# Swap by swap: an antibody against a PBI2-like protein

The target is a Helotiales protein related to proteinase inhibitor PBI2, possibly one domain of it: MPEFIVAVKKGLTEKQYKEAQQHAVDKGGKIVSEFDRDGIMPGFVVDFPADSVSTLESGPHVESVESNGEVKTQ

The starting binder is an antibody Fv: VH: EVQLVESGGGLVQPGGSLRLSCAASGFDFSKYDMNWVRQAPGKGLEWVGEIRSKSKSYTTHYAESVKGRFTISRDDSKNSLYLQMNSLKTEDTAVYYCARLPPLFSSPSDPENQSDPWGQGTTVTVSS VL: DIVMTQTPLSLSVTPGQPASISCKSSQSLRILEGISYLNWVLQKPGQSPQRLIYEGSNRLSGVPDRFSGSGSGTDFTLKISRVEAEDVGVYYCMQHRRGTTFGQGTKLEIK

In silico complex, binder last:
């Protein structure tokens, strides 16, 4: 199952931060690692079905989703 | 000052049980995943297992060599980490360390980037 | 399981000379460009382990700048620009992406 980096909004409470992760888990994902909620890039890494990326993108408090740990240039 | 102090090591016979403790101070213990790492005499470091922080629902993971025999627990109100070792074998003989892993993407000024999160170790000897 | 393979396993260095230790992982440890799930740990003789490098290349406070970590994906290097007598010990790479595993260790000695 491919990996996705899910960036979330800054300033979340612990409950809101957990809600974002729980949504991914509820939709069939497995959390691989979690970034510091109060750090420079709050978010988490999740194993998730490749054909369901829009489900991650629609999760609560989510800013962006990137695949395979790659940095996307804007 | 960040400090981790292990205790509870000793001499035990094969098949016996032992409970190790790790007392933490100088940081918000509940925020961090905690780990046990061991080192057999003359050997390299071997990860034993982890217990995740409160925000990660305290989930545990173990090395295959100890799965089913060892149980990691924590008590955040006492800033304490525990390792319950059952069905001990001679190959479990080692110095046992508790250690903190840094969170990813922490701020540069955070204490976890300024201190060493390993204890001094406690010795477990499993021998007839 | 992510297997960590270190080379060399033993290294003998004249004081003042550089040293280089390689670590390869069986799976990618990349998070972002230049940032990874990789730590470097030193165990000096008779002491408990201590971390030197986190996130692939960031030094912990108090670690001399002669130590540097680099690499990406599956290939990582720890370099010591000028080895000193106090640098002797065993160096481990350590991943924490999926569980935690250590390399076999590299024993650094002064010749």
């Amino acid at each position: 199952m491919p990996e996705f980096i899910v960036a979330v909004k800054k300033g979340l409470t612990e409950k809101q931060y957990k809600e974002a992760q729980q949504h991914a888990v509820d939709k069939g994902g497995k959390i691989v690692s979690e970034f510091d909620r109060d750090g420079i890039m709050p978010g988490f890494v999740v194993d998730f079905p490749a054909d369901s990326v829009s489900t991650l993108e629609s999760g609560p408090h989510v800013e962006s989703v990137e695949s395979n740990g790659e940095v996307k240039t804007q | 000052e960040v400090q981790l102090v292990e205790s509870g090591g000793g001499l035990v016979q094969p098949g016996g049980s032992l409970r190790l403790s790790c007392a933490a101070s100088g940081f918000d213990f509940s925020k961090y995943d905690m780990n046990w790492v061991r080192q057999a005499p003359g050997k390299g470091l071997e990860w034993v297992g982890e217990i995740r922080s409160k925000s990660k629902s305290y989930t545990t993971h173990y090395a295959e060599s100890v799965k089913g025999r060892f149980t990691i627990s924590r008590d955040d109100s006492k800033n304490s980490l525990y390792l319950q070792m059952n069905s001990l074998k001679t190959e479990d003989t080692a110095v046992y360390y508790c250690a903190r892993l840094p969170p990813l993407f922490s701020s540069p000024s955070d204490p976890e980037n300024q201190s060493d999160p390993w204890g001094q170790g406690t010795t477990v000897t499993v021998s007839s | 399981d992510i297997v960590m393979t270190q080379t060399p396993l033993s290294l003998s260095v004249t004081p003042g000379q550089p040293a280089s230790i390689s670590c390869k992982s069986s799976q990618s440890l990349r998070i972002l460009e230049g940032i990874s799930y990789l730590n470097w740990v030193l165990q000096k003789p008779g002491q408990s382990p201590q971390r030197l490098i986190y996130e692939g290349s960031n030094r912990l406070s108090g670690v001399p700048d002669r130590f540097s970590g680099s690499g990406s994906g599956t290939d990582f290097t720890l370099k010591i620009s000028r080895v000193e007598a106090e640098d002797v010990g065993v160096y481990y790479c350590m991943q924490h992406r999926r569980g935690t595993t250590f390399g076999q260790g590299t024993k650094l000695e002064i010749k």

Binder residues carry H: or L: for the heavy or light chain, and unprefixed residues belong to the target. Numbering runs sequentially along each chain, without an antibody numbering scheme.

The site mixes greasy and acidic surfaces. CDR-H3 lies against a target loop carrying Phe35, Asp36, Ile40 and Met41, while the light chain reaches strands bearing Glu3, Ile5, Val32, Ser33 and Asp47. All structures and binding outcomes here are computed, not measured in the lab.

Each variant is compared with the template, the best design so far.

## 1. H:P103N/L:R30T

H:Pro103 in CDR-H3 rests against Asp36, and L:Arg30 in CDR-L1 grazes Asn68 and Gly69. If both swaps are made, binding is likely to be poorer. The variant has no reliable modelled placement, and the two effects cannot be separated. The starting design remains the template.

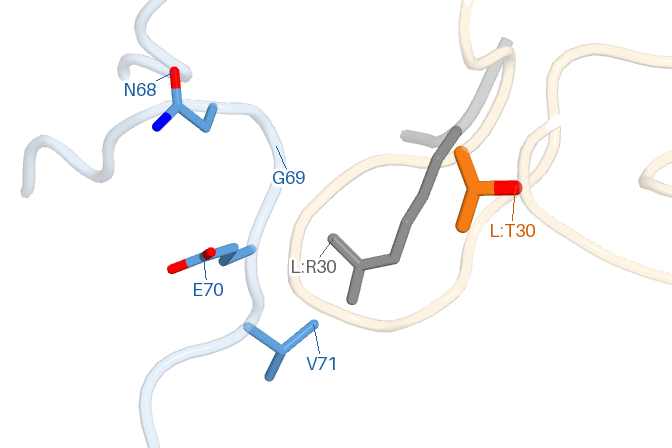
L:R30T is overlaid on the earlier pose near Asn68, Gly69 and Glu70, with the old side chain gray, the new one orange and target residues blue. Only one of the repeated predictions is pictured each time, with dashes for its possible hydrogen bonds; the text counts only contacts that most of the models share.

## 2. L:R97Y

L:Arg97 in CDR-L3 forms a salt bridge with Glu3. Predicted affinity for the tyrosine variant goes down, so the template stays. Its new contacts are uncertain. Tyrosine cannot pair charges with Glu3, and in this background nothing appears to make up for that.

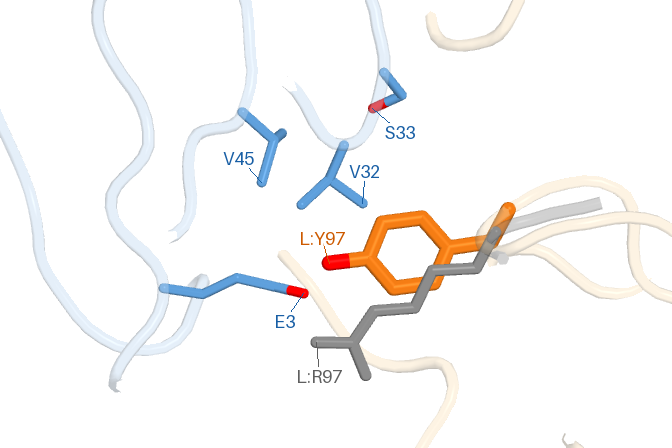
L:R97Y is overlaid on the earlier pose beside Glu3, Val32, Ser33 and Val45.

## 3. H:P103F

This swap replaces the proline against Asp36 with phenylalanine. The binder is predicted to outbind the template, and it becomes the new one.

H:Phe103 keeps the Asp36 contact and also meets Phe35, while H:Lys31 gains a salt bridge with Asp38. The larger ring probably helps by covering an aromatic surface that proline does not reach.

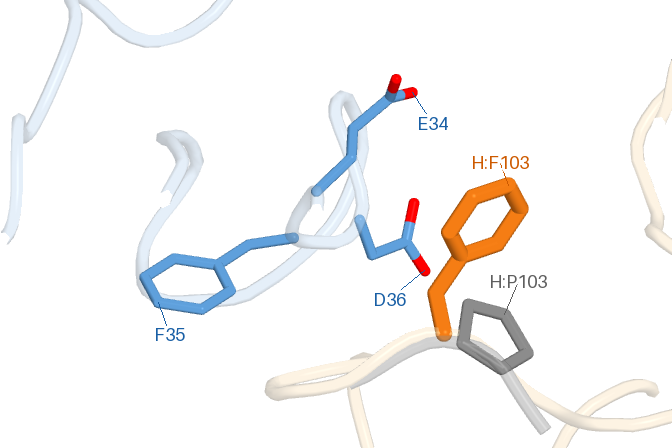
H:P103F is shown with Glu34, Phe35 and Asp36.

## 4. H:L104E/H:F105V

In CDR-H3, H:Leu104 leans on Phe35, and H:Phe105 on Phe35 and Met41. Their backbones hydrogen-bond to those of Asp36 and Ile40, respectively. The outcome is a binder likely far looser than the template.

No dependable pose emerges. Glutamate brings negative charge toward an acidic loop and valine offers less hydrophobic surface, so either swap could be responsible.

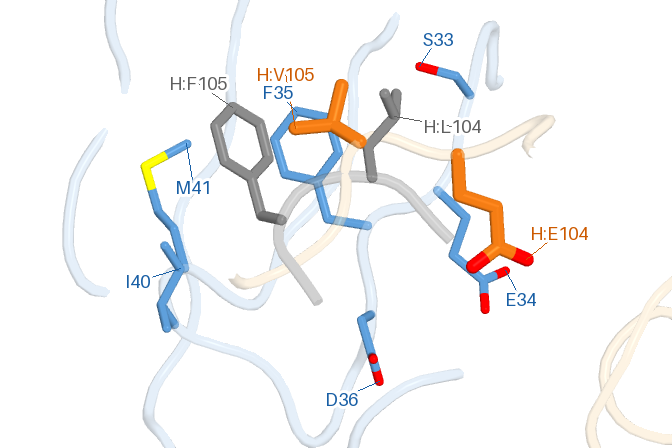
H:L104E/H:F105V is overlaid on the earlier pose near Phe35, Asp36, Ile40 and Met41.

## 5. L:S28R

In the template, L:Ser28 of CDR-L1 hydrogen-bonds to Glu70. If it becomes arginine, binding is likely to be weaker. The variant cannot be placed with confidence, but arginine may be too long for a spot that serine fits, despite the opposite charge nearby.

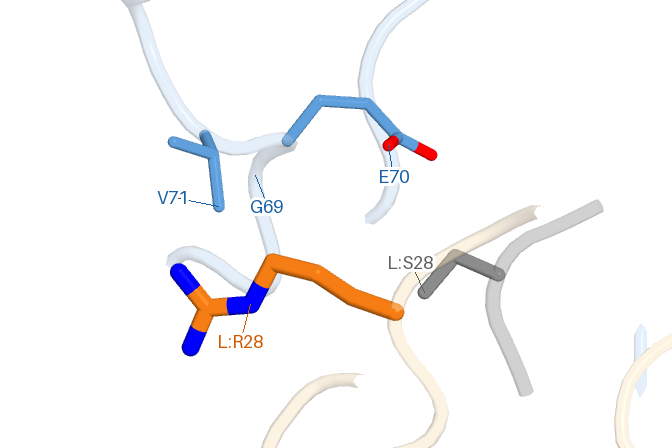
L:S28R is shown with Gly69, Glu70 and Val71.

## 6. H:K31H

H:Lys31 in CDR-H1 makes salt bridges with Asp36 and Asp38. With histidine here, predicted affinity falls. The new geometry is unresolved, though histidine is shorter and mostly uncharged at neutral pH, which probably makes it a poorer partner for the aspartates.

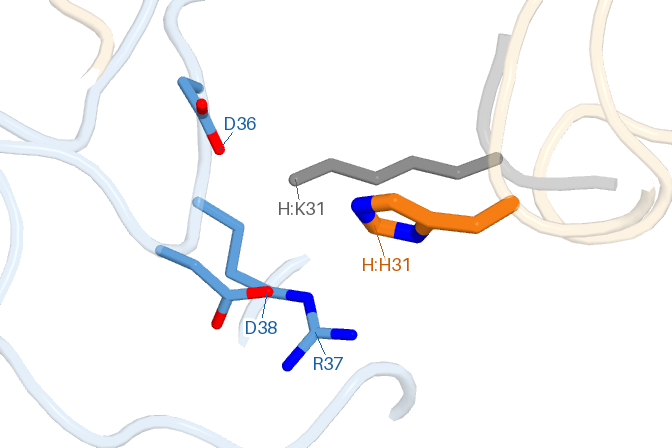
H:K31H is shown with Asp36, Arg37 and Asp38.

## 7. H:F103N

Asparagine replaces the ring that lies against Phe35 and Asp36. This binder is expected to underperform the template by a wide margin. It has no trustworthy pose, but the result fits variant 3: position H:103 seems to reward a broad nonpolar surface, which a small amide lacks.

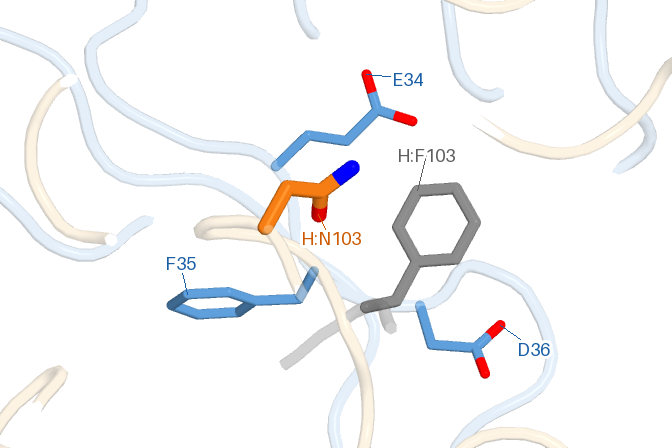
H:F103N is overlaid on the earlier pose beside Glu34, Phe35 and Asp36.

## 8. H:S106W

H:Ser106 in CDR-H3 sits against Asp36 and hydrogen-bonds to it. With tryptophan, the result is a binder likely looser than the template. Where the ring settles is unclear. Losing the hydroxyl and crowding the target loop are both plausible costs.

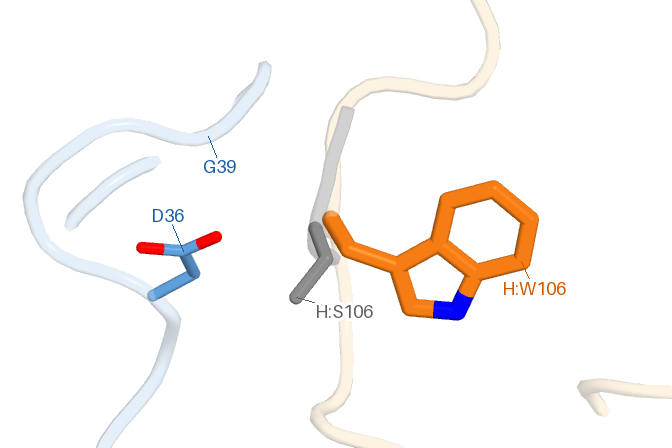
H:S106W is shown with Asp36 and Gly39.

## 9. H:L101A

H:Leu101, near the base of CDR-H3, has no consistent contact with the target. If it is trimmed to alanine, binding is likely to be much better, and this variant becomes the template.

Alanine makes no steady contact either, so the contacts do not explain the gain. A smaller side chain may let the loop adopt a more suitable shape.

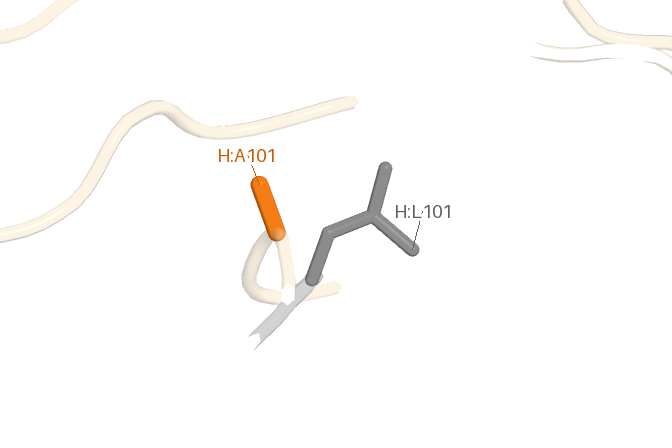
H:L101A is shown with no target residue close enough to draw.

## 10. H:L104Y

Tyrosine replaces the leucine that touches Phe35 and shares a backbone hydrogen bond with Asp36. Predicted affinity drops sharply.

H:Tyr104 keeps both interactions, but its surroundings change. H:Arg52 gains a hydrogen bond to the Val32 backbone, and H:Phe105 settles against Ile40. Meanwhile H:Phe103 leaves Phe35, H:Lys31 loses its bridge to Asp38, and H:Asp110 approaches the like-charged Asp36. The bulkier ring probably shifts the loop, costing more than the added contacts repay.

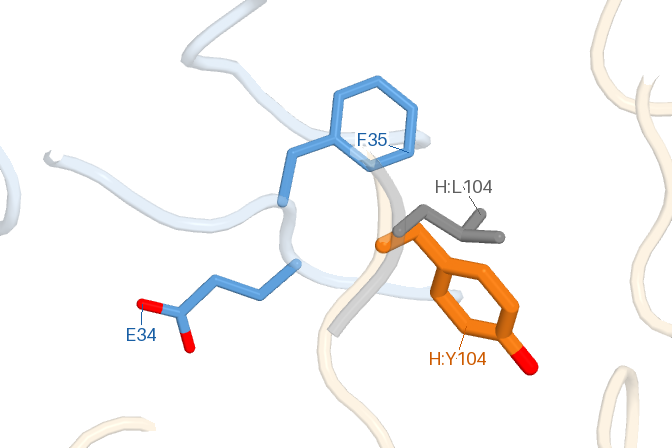
H:L104Y is shown with Glu34 and Phe35.

## 11. H:S106R

Here arginine replaces the serine hydrogen-bonded to Asp36. The binder is predicted to fall far short of the template. No reliable structure shows whether a salt bridge forms. Since tryptophan also fares poorly here, limited room is a likelier explanation than charge.

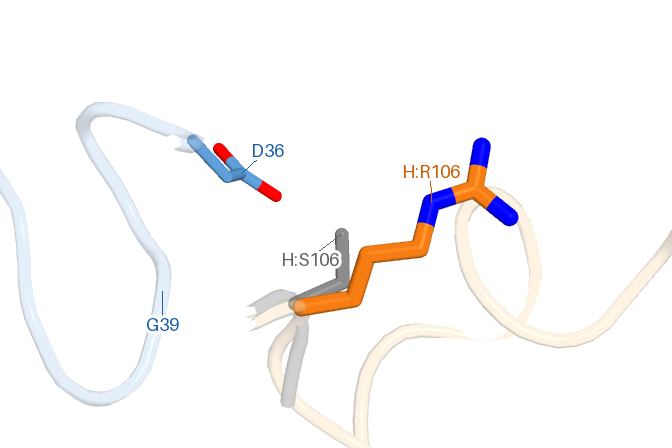
H:S106R is shown with Asp36 and Gly39.

## 12. H:F105L

H:Phe105 covers Phe35 and Met41, with a backbone hydrogen bond to Ile40. Swapping in leucine gives a binder likely looser than the template.

Leucine retains those contacts, yet H:Lys31 loses its bridges to Asp36 and Asp38, H:Phe103 parts from Phe35, and H:Asp110 nears Asp36. The resemblance to variant 10 suggests that the side chains at H:104 and H:105 help position other parts of the heavy chain.

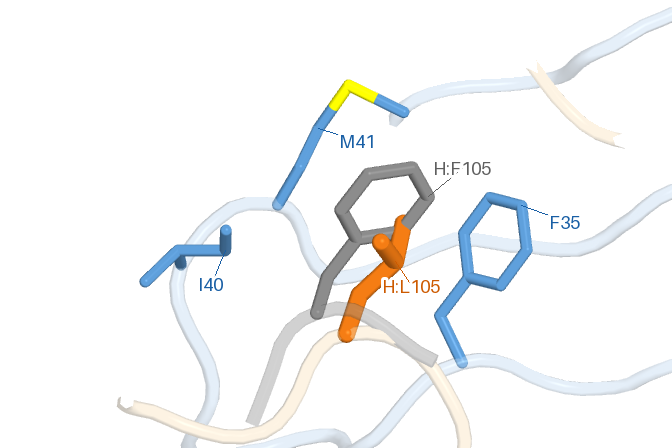
H:F105L is shown with Phe35, Ile40 and Met41.

## 13. H:D28T/L:R97Y

H:Asp28 in CDR-H1 has no lasting target contact, while L:Arg97 pairs with Glu3. If both swaps are made, binding is likely to be better, and both join the template.

H:Thr28 also stays clear of the target. L:Tyr97 hydrogen-bonds to Glu3 and lies against it and Val32, and L:Ser28 picks up a hydrogen bond to Glu70.

L:R97Y alone lowers predicted affinity in variant 2, so context matters. Removing a negative charge may help against this acidic target, or the intervening CDR-H3 swaps may let tyrosine fit. Neither swap can be credited separately.

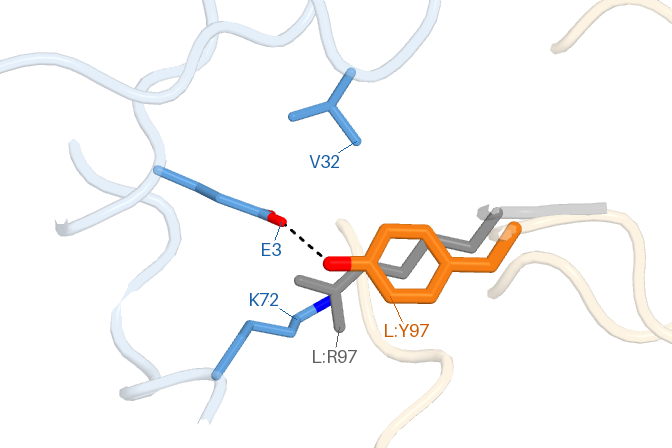
L:R97Y is shown with Glu3, Val32 and Lys72.

## 14. H:P108Y

H:Pro108 in CDR-H3 only brushes Ile40. Predicted affinity for the tyrosine variant goes down. The new ring finds no steady partner, although L:Ile31 gains contact with Ile5. The contacts say little about why, but proline's rigidity may support the loop.

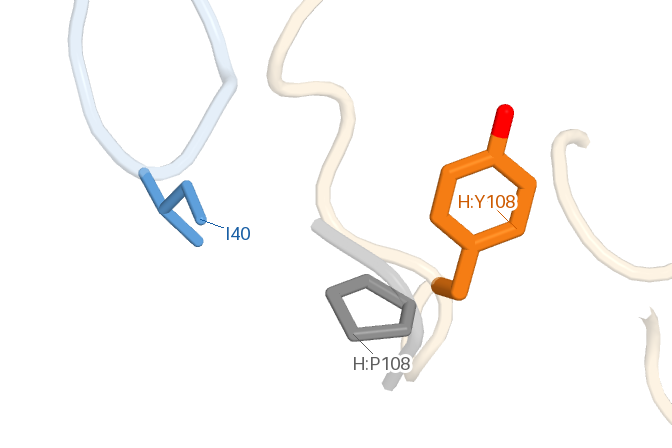
H:P108Y is shown with Ile40.

## 15. L:I31W

L:Ile31 in CDR-L1 lightly touches Ile5, Phe35 and Asn68. With tryptophan, the binder is expected to trail the template badly. Its placement is uncertain, but the large ring probably lacks room: light contact need not mean spare space.

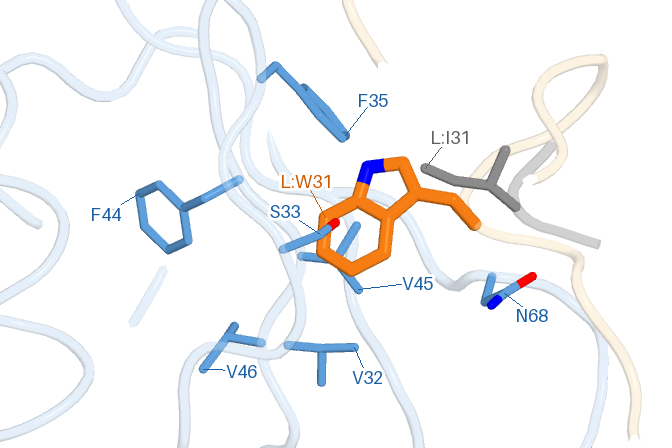
L:I31W is overlaid on the earlier pose near Ser33, Phe35, Val45 and Asn68.

## 16. H:F105W/L:Y97D

H:Phe105 engages Phe35, Met41 and the Ile40 backbone, while L:Tyr97 meets Glu3 and Val32. The outcome of swapping both is a binder likely far looser than the template.

The modelled antibody binds in a different pose. H:Trp105 hydrogen-bonds to Gln21 and lies against the target's Gln21, Gln22, Val25 and Ile31, while L:Asp97 has no stable contact. Tryptophan's bulk, repulsion between aspartate and Glu3, or both could disfavor the original arrangement.

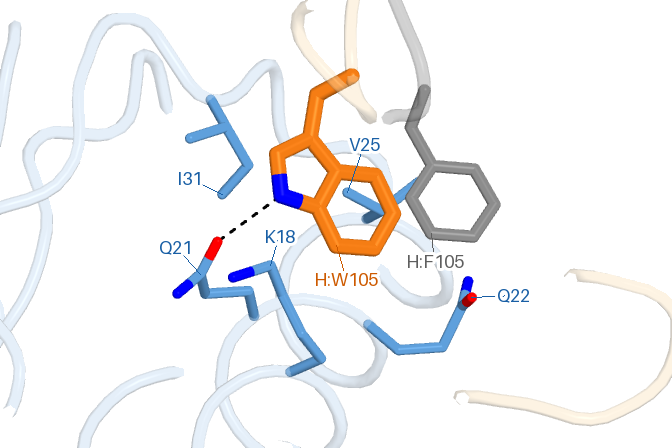
H:F105W is shown near the target's Gln21, Gln22, Val25 and Ile31, with the old binder overlaid on the new pose.

## The final design

The best design is variant 13, which carries H:D28T/H:L101A/H:P103F/L:R97Y: VH: EVQLVESGGGLVQPGGSLRLSCAASGFTFSKYDMNWVRQAPGKGLEWVGEIRSKSKSYTTHYAESVKGRFTISRDDSKNSLYLQMNSLKTEDTAVYYCARAPFLFSSPSDPENQSDPWGQGTTVTVSS VL: DIVMTQTPLSLSVTPGQPASISCKSSQSLRILEGISYLNWVLQKPGQSPQRLIYEGSNRLSGVPDRFSGSGSGTDFTLKISRVEAEDVGVYYCMQHYRGTTFGQGTKLEIK

It is predicted to bind far better than the start, with moderate confidence in the modelled interface.

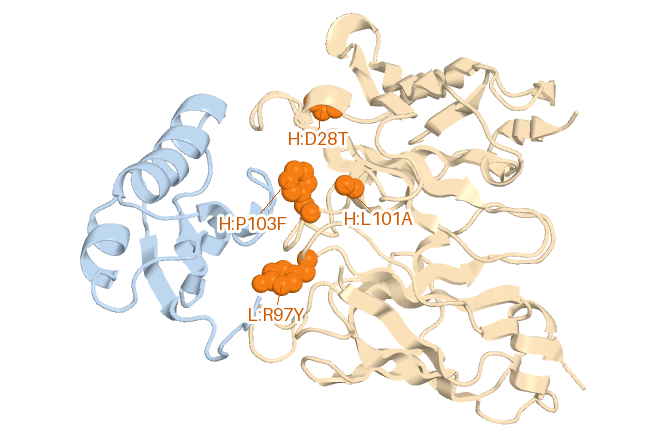
The whole complex is shown with the target pale blue, the binder pale orange and the side chains that differ from the start as orange spheres.

## What this target wants

The predictions favor a closely fitted hydrophobic stretch of CDR-H3 over Phe35 and Met41: phenylalanine at H:103, leucine at H:104 and phenylalanine at H:105, with backbone hydrogen bonds to Asp36 and Ile40. Away from direct contact, they prefer alanine to leucine at H:101.

Around that core, they favor polar partners of suitable length for the target's acids. These include positively charged H:Lys31 for Asp36 and Asp38, and small hydroxyl side chains at H:106 for Asp36 and L:28 for Glu70. The final model also pairs H:Lys56 with Glu34, L:Arg30 with Glu70 and L:Arg98 with Asp47. Tyrosine at L:97 serves Glu3, but is favored only in company with the heavy-chain swaps.

The predictions argue against bulky replacements at H:104, H:106, H:108, L:28 and L:31, and against smaller or more polar residues in the hydrophobic core. Even beside an acid, they give no support to trading a well-placed serine for arginine.